A phenylalanine stands on a helix of the target, a putative CheY-like chemotaxis response regulator receiver from Magnetofaba australis. Together with nearby leucine, alanine and methionine residues, it forms a nonpolar patch edged by acidic side chains. The binder is a 116-residue nanobody. All structures and outcomes here are computed, and none has been tested experimentally.

Target sequence: MNMSAQTLAEFRALWVDDDDVTLELMAALLNRLEVGHVATVNQAAKAVDLLIRAAPPYDVAFCDIYMPDMDGMELIQELGKHRYTGALIFVTSAKPEMFDLLHAFADAYDLNLRAVLNKPVSIDRLREILHTLAEWSSQ

Starting nanobody: EVQLQASGGGLVQAGGSLRLSCAASRSISDFYANGWYRQAPGKQRELVASITSTDITYYPDSVKGRFAISRDNAENTVYLQMNSLKPEDTAVYYCNTITRPLEEFWGQGTQVTVSS

Folding the sequences together gives this model.
């Protein structure tokens, strides 16, 4: 049975960043947008475990690519090993020239990388992305 | 630190071919990925080819079928074979690499000019 479009109140989001201040800010923004389940994690390895084991699964993960325990490229490789199919969004200070290469790398590992966003992420941009993801989930 | 040197640019007639080289100062076998980009005057830099450490390649539609990226781990060099060149391929071409640990490095550009 195909699911209808989700509301944000049913949406499950994970934010991954080694900076706890960033995690608090982004969780507050997601809560202001009334996302129903918001989790944060400050280590990439723990993020992989959460994403693979979650029941129900996360609808989206927002991940920084510059993390000390496991960088975003290693994260792509680890999630690829587990055949992870959830939506991923990278959030980075990297220059836009790198974005196409990040998309190509994720595609090589059969991951669903939906966007690469520059820091800082505005609440309006976050709202747009979440609504787009919620509408596409009915497909 | 990785030094990248791009070479092989030049003037070529439409329909012709060129092969660009990107020599790296250290082993390329454990890089995450290597890319070739181009930038025409007044345009943003765009990716035209990439290759992963497991030899999976990517090309945008504008060059697919005409360009081929490859690498030679023994020579620490990444190549871009450009065939069926068009005047709109005229640009400065740059190579880059994404290393382990995660860092990006860029080469100097090499000019490709395709005359009509």
């Amino acid at each position: 049975m195909n699911m209808s479009a989700q509301t944000l109140a049913e949406f499950r989001a994970l934010w991954v960043d080694d900076d706890d201040v960033t995690l608090e800010l982004m969780a507050a923004l997601l809560n202001r947008l009334e996302v129903g389940h918001v989790a944060t994690v400050n280590q990439a390895a723990k993020a992989v475990d959460l994403l693979i084991r979650a029941a129900p699964p996360y609808d989206v993960a927002f991940c920084d690519i510059y993390m000390p325990d496991m960088d975003g490229m290693e994260l792509i490789q680890e999630l690829g090993k587990h055949r992870y199919t959830g939506a991923l969004i990278f959030v980075t200070s990297a220059k836009p020239e790198m974005f196409d290469l990040l998309h190509a790398f994720a595609d090589a590992y059969d991951l669903n990388l939906r966007a690469v966003l520059n820091k800082p992420v505005s609440i309006d941009r976050l709202r747009e992305i979440l609504h787009t993801l919620a509408e596409w989930s009915s497909q | 630190e990785v030094q990248l040197q791009a070479s092989g640019g030049g003037l070529v007639q439409a329909g012709g071919s060129l092969r660009l080289s990107c020599a790296a100062s250290r082993s390329i076998s454990d890089f995450y990925a290597n890319g070739w980009y181009r930038q025409a005057p007044g345009k943003q830099r765009e990716l035209v080819a990439s290759i992963t450490s497991t030899d999976i390649t990517y090309y945008p539609d504008s060059v697919k079928g005409r360009f081929a990226i490859s690498r030679d781990n023994a020579e620490n060099t990444v190549y871009l074979q450009m065939n069926s060149l068009k005047p709109e391929d005229t640009a400065v071409y740059y190579c880059n690499t994404i290393t382990r640990p995660l860092e990006e490095f860029w080469g100097q550009g090499t000019q490709v000019t395709v005359s009509s």

Numbering runs sequentially along each chain and follows no antibody scheme. In the starting model, the phenylalanine, target F105, meets the nanobody's CDR1 and CDR2. CDR3 reaches the target loop carrying I65, Y66 and D71, while framework residues lie against target E97 and D100. Each step mutates the working design, the best one so far, and is judged against it.

The first step changes T to S at position 52 in CDR2, where the threonine rests against target F105. As far as binding goes, the mutation is predicted to be strongly detrimental. The variant has no reliable modelled pose and is set aside. The lost methyl group may matter in this setting, though so small a change hardly explains so large an effect.

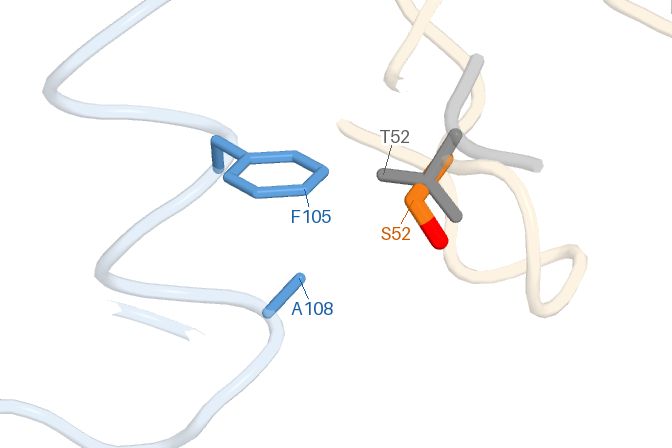
T to S at position 52 near target F105 and A108, with the old side chain in gray, the new one in orange and target residues in blue. Here and below, any dashes link polar atoms that lie close in one sampled model; the text counts only contacts that most of the models share.

Step 2 changes P to N at position 101 in CDR3, where the proline only grazes target D71. Relative to the working design, this makes a far poorer predicted binder, which cannot be placed on the target with confidence. Proline restricts the backbone, so its role may be to shape the loop.

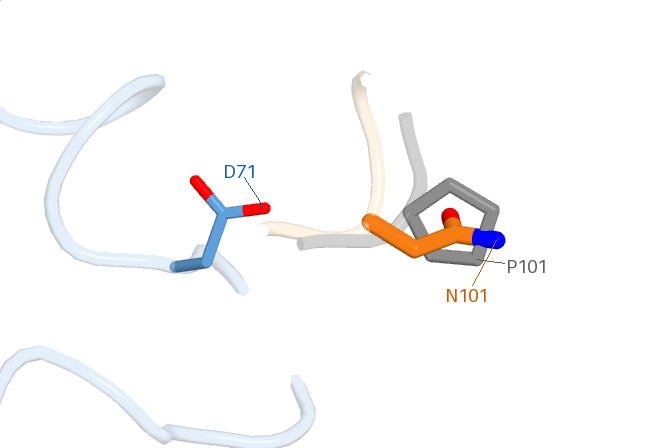
P to N at position 101 near target D71, with the variant overlaid on the earlier design's pose.

Step 3 combines Y to I at position 58 in CDR2 with N to I at position 96 in CDR3. The tyrosine lies against target A104, and the asparagine brushes target L101. Given these mutations, the model expects diminished binding. The isoleucines contact the same target residues, position 96 more fully, and binder Y37 gains a hydrogen bond to the target L101 backbone. These contacts do not explain the decline, and neither mutation can be singled out.

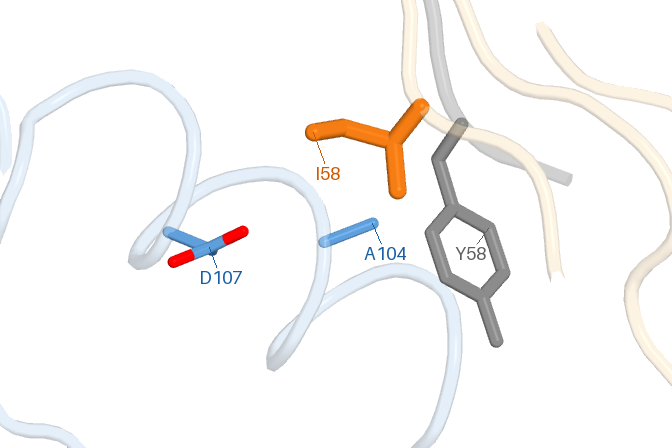
Y to I at position 58, with target A104 and D107.

Step 4 changes S to D at position 53, a CDR2 residue with no persistent target contact. The predicted effect on binding is beneficial. The aspartate forms hydrogen bonds to target Q77 and Y109, probably because its carboxylate reaches amide and hydroxyl donors that the shorter serine cannot. D53 enters the working design.

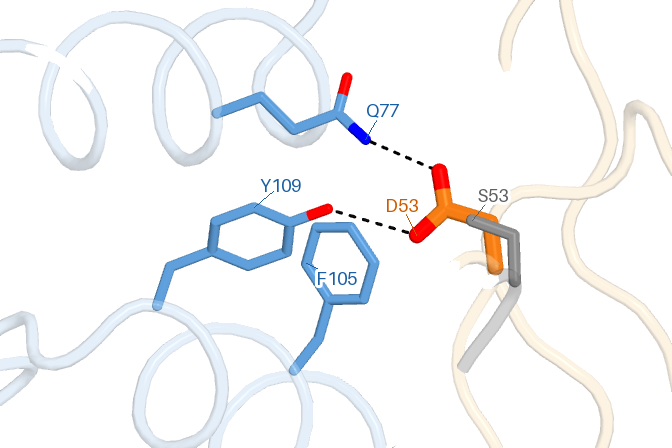
S to D at position 53, with target Q77, F105 and Y109.

Step 5 changes P to K at position 101, the proline at the edge of target D71. The result is a much poorer binder in the prediction, with no dependable pose. Lysine could in principle pair with the aspartate, but it fares as asparagine does, which suggests that loop shape matters more here than charge.

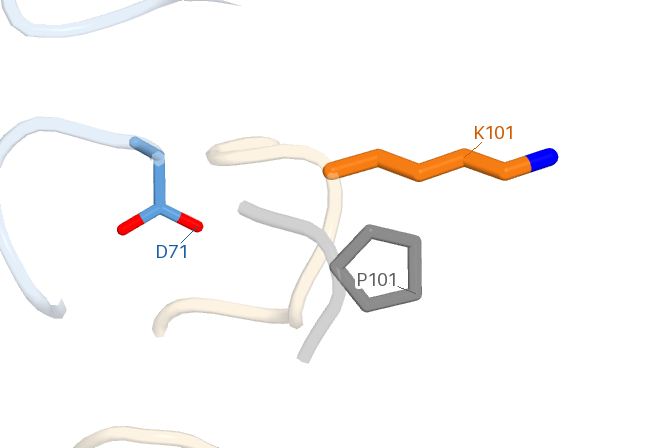
P to K at position 101, with target D71.

Step 6 changes L to D at position 102 in CDR3. This binder leucine sits against target I65, Y66 and D71, and its backbone is hydrogen-bonded to D71. The model expects sharply diminished binding. The aspartate stays in the same niche and forms hydrogen bonds to the backbone of target G72 and M73, but the bond to D71 disappears, and binder Y32 loses contact with target E74. A carboxylate beside the like charge of D71, among nonpolar side chains, probably costs more than the new bonds return.

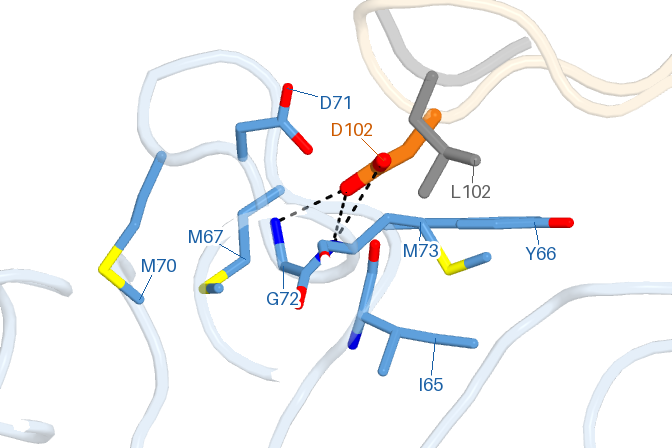
L to D at position 102, with target I65, Y66, D71, G72 and M73.

Step 7 pairs T to S at position 52 with I to V at position 98 in CDR3. The threonine contacts target F105, and the isoleucine contacts target M73, M98 and L101. For predicted binding, the pair is beneficial, and both mutations are kept. The smaller residues retain those partners, while binder D53 now meets target F105 and binder L102 meets target M73. The surfaces may settle closer together, but the credit cannot be divided. The contrast with step 1 suggests that the effect of S52 depends on its context, which now includes D53 and V98.

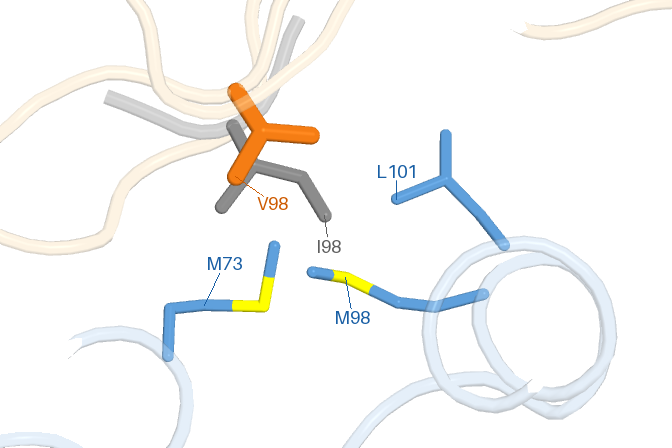
I to V at position 98, with target M73, M98 and L101.

Step 8 changes R to K at position 100 in CDR3, where the arginine by now only skims target Q77. The variant is predicted to be about equivalent to the working design, which stays as it is. The lysine makes a marginal contact with target E74 instead. Both residues are positive and peripheral, which may explain the indifference.

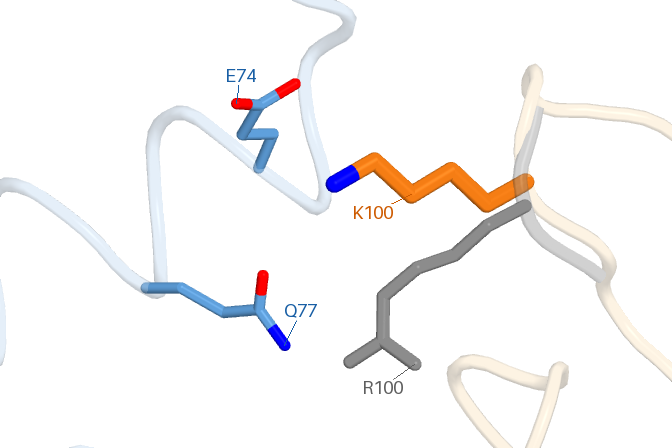
R to K at position 100, with target E74 and Q77.

Step 9 changes L to F at position 102, where the leucine contacts target I65, Y66, D71 and M73. Given this mutation, the model expects improved binding. The phenylalanine keeps those contacts and the backbone bond to D71, and extends to target A94 and the target's own L102. The larger ring probably fills this hydrophobic recess more completely. Elsewhere, binder T54 meets target Y109 and binder Y32 bonds to the target E74 backbone, although binder V98 leaves target M98 and binder E104 nears the like-charged target E97. F102 is carried forward.

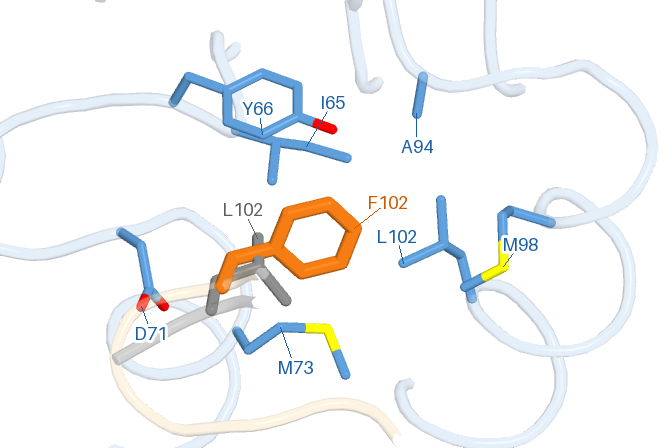
L to F at position 102, with target I65, Y66, D71, M73, A94 and L102.

Step 10 combines Y to K at position 32 in CDR1 with D to S at position 53. The tyrosine forms hydrogen bonds to target D71 and the E74 backbone and also lies against M73, Q77 and F105. The aspartate bonds to target Q77 and Y109. The computed effect on binding is severely detrimental, and no trustworthy pose emerges. Reversing step 4 probably contributes, and removing so well-connected a ring may add to the loss.

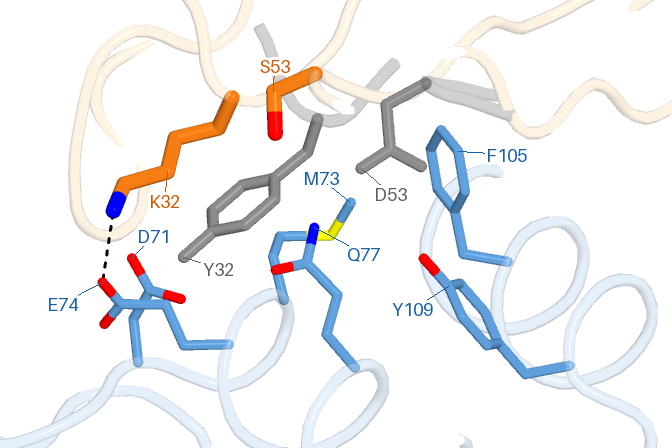
Y to K at position 32 and D to S at position 53, with target D71, M73, E74, Q77, F105 and Y109.

Step 11 changes S to R at position 50 in CDR2, where the serine contacts target L101. This makes the nanobody a far poorer predicted binder, again without a credible pose. Although target E97 and D100 are nearby, a long charged side chain probably cannot fit where serine meets the hydrophobic helix face.

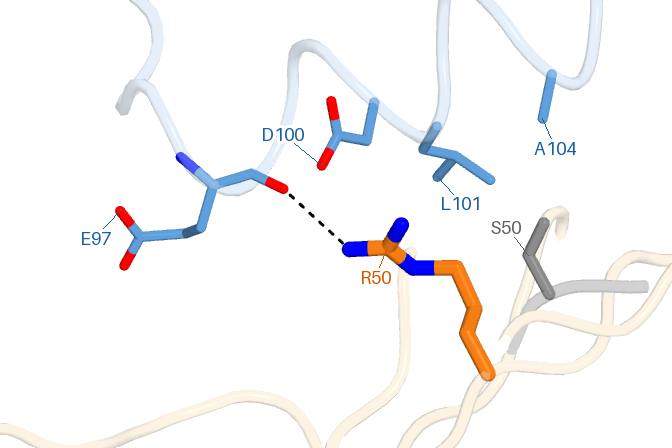
S to R at position 50, with target E97, D100, L101 and A104.

Step 12 introduces A to I at position 33 in CDR1, R to K at position 100, and E to Y at position 104 in CDR3. The alanine lightly touches target L101 and F105, the arginine grazes target Q77, and the glutamate lies against target M98, near the negative charge of E97. The model expects improved binding, and all three are kept. I33 fits against target L101, A104 and F105, while K100 has no lasting contact. Y104 covers target A94 and M98 and forms a hydrogen bond to the K95 backbone. Binder Y32 releases target E74, and binder S50 releases target L101. Fuller packing and relief of charge repulsion are plausible causes, though the step isolates neither.

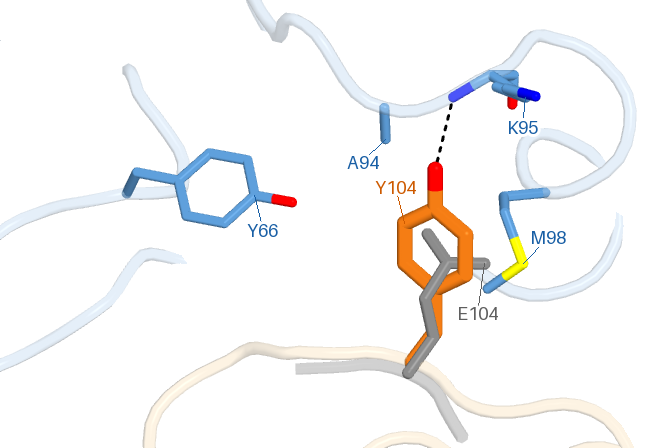
E to Y at position 104, with target Y66, A94, K95 and M98.

Step 13 changes F to M at position 102, where the ring spans target I65, Y66, D71, M73, A94 and L102. The mutation is predicted to be detrimental to binding. Methionine keeps most of these partners and adds target M98, but loses target A94 and L102. Contacts also shift elsewhere, with gains at target F105 and losses at A104 and Y109. Like leucine, methionine appears to fill the recess less well than a ring does.

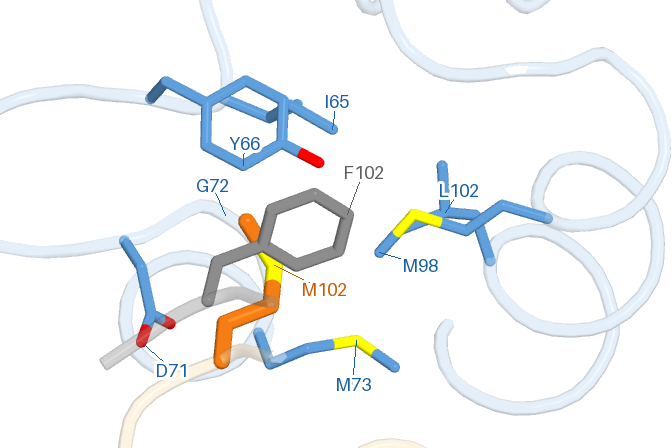
F to M at position 102, with target I65, Y66, D71, M73, M98 and L102.

Step 14 changes Y to F at position 58, where the tyrosine rests against target A104. Relative to the working design, this gives an essentially equivalent predicted binder, and Y58 stays. The phenylalanine makes the same contact, so the hydroxyl seems dispensable.

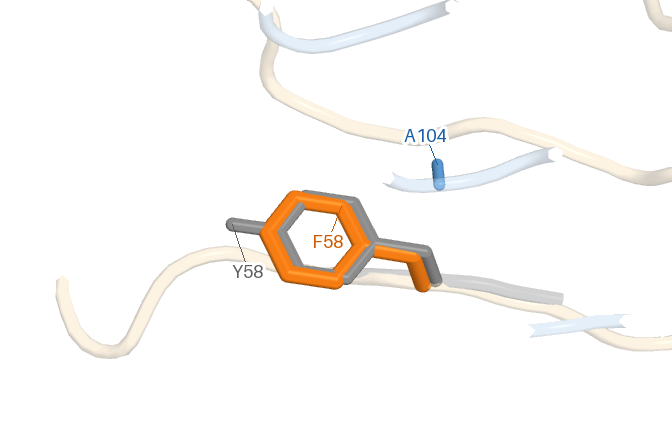
Y to F at position 58, with target A104.

Step 15 pairs Y to K at position 32 with D to E at position 53. The tyrosine bonds to target D71 and contacts M73, Q77 and F105, while the aspartate bonds to target Q77 and Y109. Given this pair, the model expects greatly diminished binding. E53 preserves both hydrogen bonds but no longer packs against Y109. K32 bonds to target Q77 and loses D71 altogether. Binder T54 also leaves target Y109, and binder Y104 leaves target A94 and K95. Loss of the tyrosine, shared with step 10, is a likely cause but is never tested alone.

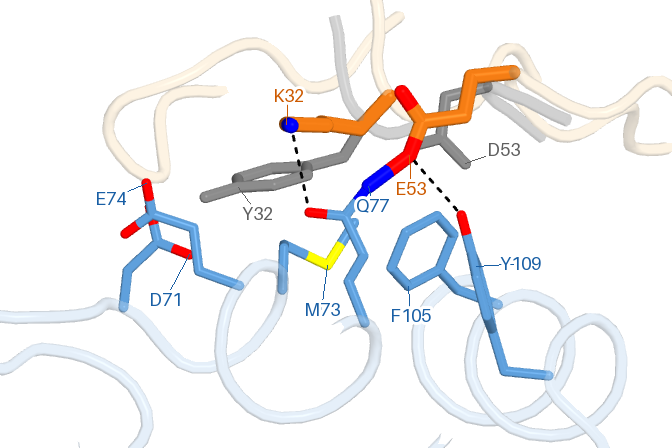
Y to K at position 32 and D to E at position 53, with target D71, M73, Q77, F105 and Y109.

Step 16 combines V to I at position 98 with P to N at position 101. The valine contacts target M73, and the proline just reaches target D71. In terms of predicted binding, the combination is highly detrimental and leaves the pose uncertain. Step 2 suggests that removing the proline could be enough to account for this.

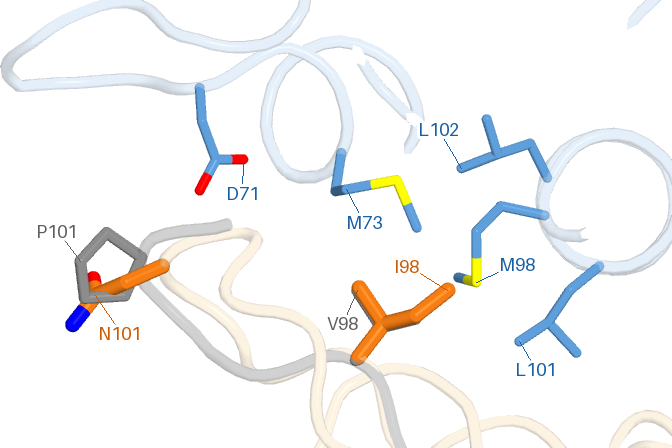
V to I at position 98 and P to N at position 101, overlaid on the earlier design's pose, with target D71, M73, M98 and L101.

Step 17 changes Y to Q at position 104, where the tyrosine contacts target A94 and M98 and bonds to the K95 backbone. This makes a poorer predicted binder than the working design. Glutamine retains only M98, and new contacts of binder S52 with target F105 and binder F102 with target M98 do not compensate. Since glutamine is also uncharged, the tyrosine probably offers more than relief from repulsion, through its ring and its longer reach.

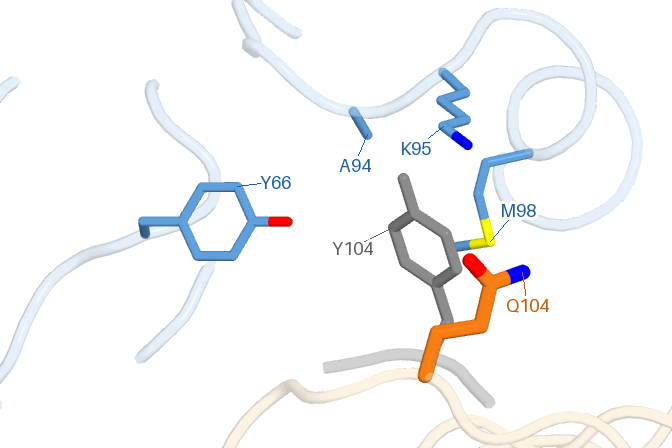
Y to Q at position 104, with target Y66, A94, K95 and M98.

The best design overall is the one from step 12, which differs from the start by I33, S52, D53, V98, K100, F102 and Y104. It is predicted to bind far better than the starting nanobody, and its interface is modelled with confidence.

Final nanobody: EVQLQASGGGLVQAGGSLRLSCAASRSISDFYINGWYRQAPGKQRELVASISDTDITYYPDSVKGRFAISRDNAENTVYLQMNSLKPEDTAVYYCNTVTKPFEYFWGQGTQVTVSS

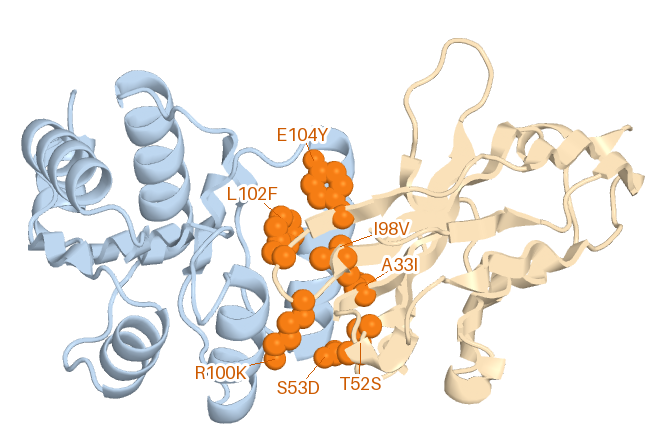
The final complex, with the target in pale blue, the binder in pale orange and side chains that differ from the start as orange spheres.

Against this target, the predictions favor hydrophobic packing bordered by well-placed hydrogen bonds. In CDR3, they favor phenylalanine at position 102 for the recess between target I65, Y66, M73 and A94, tyrosine at 104 to cover target M98 and reach the K95 backbone, and proline at 101, probably to shape the loop. In CDR2, they favor aspartate at 53 to accept hydrogen bonds from target Q77 and Y109. With less certainty, because these mutations come in combinations, they favor tyrosine at 32 between target D71 and F105, and compact nonpolar residues at 33 and 98, facing target L101 and M73. Position 58 accepts tyrosine or phenylalanine, position 100 accepts arginine or lysine, and serine at 52 depends on its context. The predictions argue against a negative charge at 102 beside target D71, a bulky charged residue at 50, replacing the proline, and exchanging the rings at 32, 102 or 104 for flexible side chains.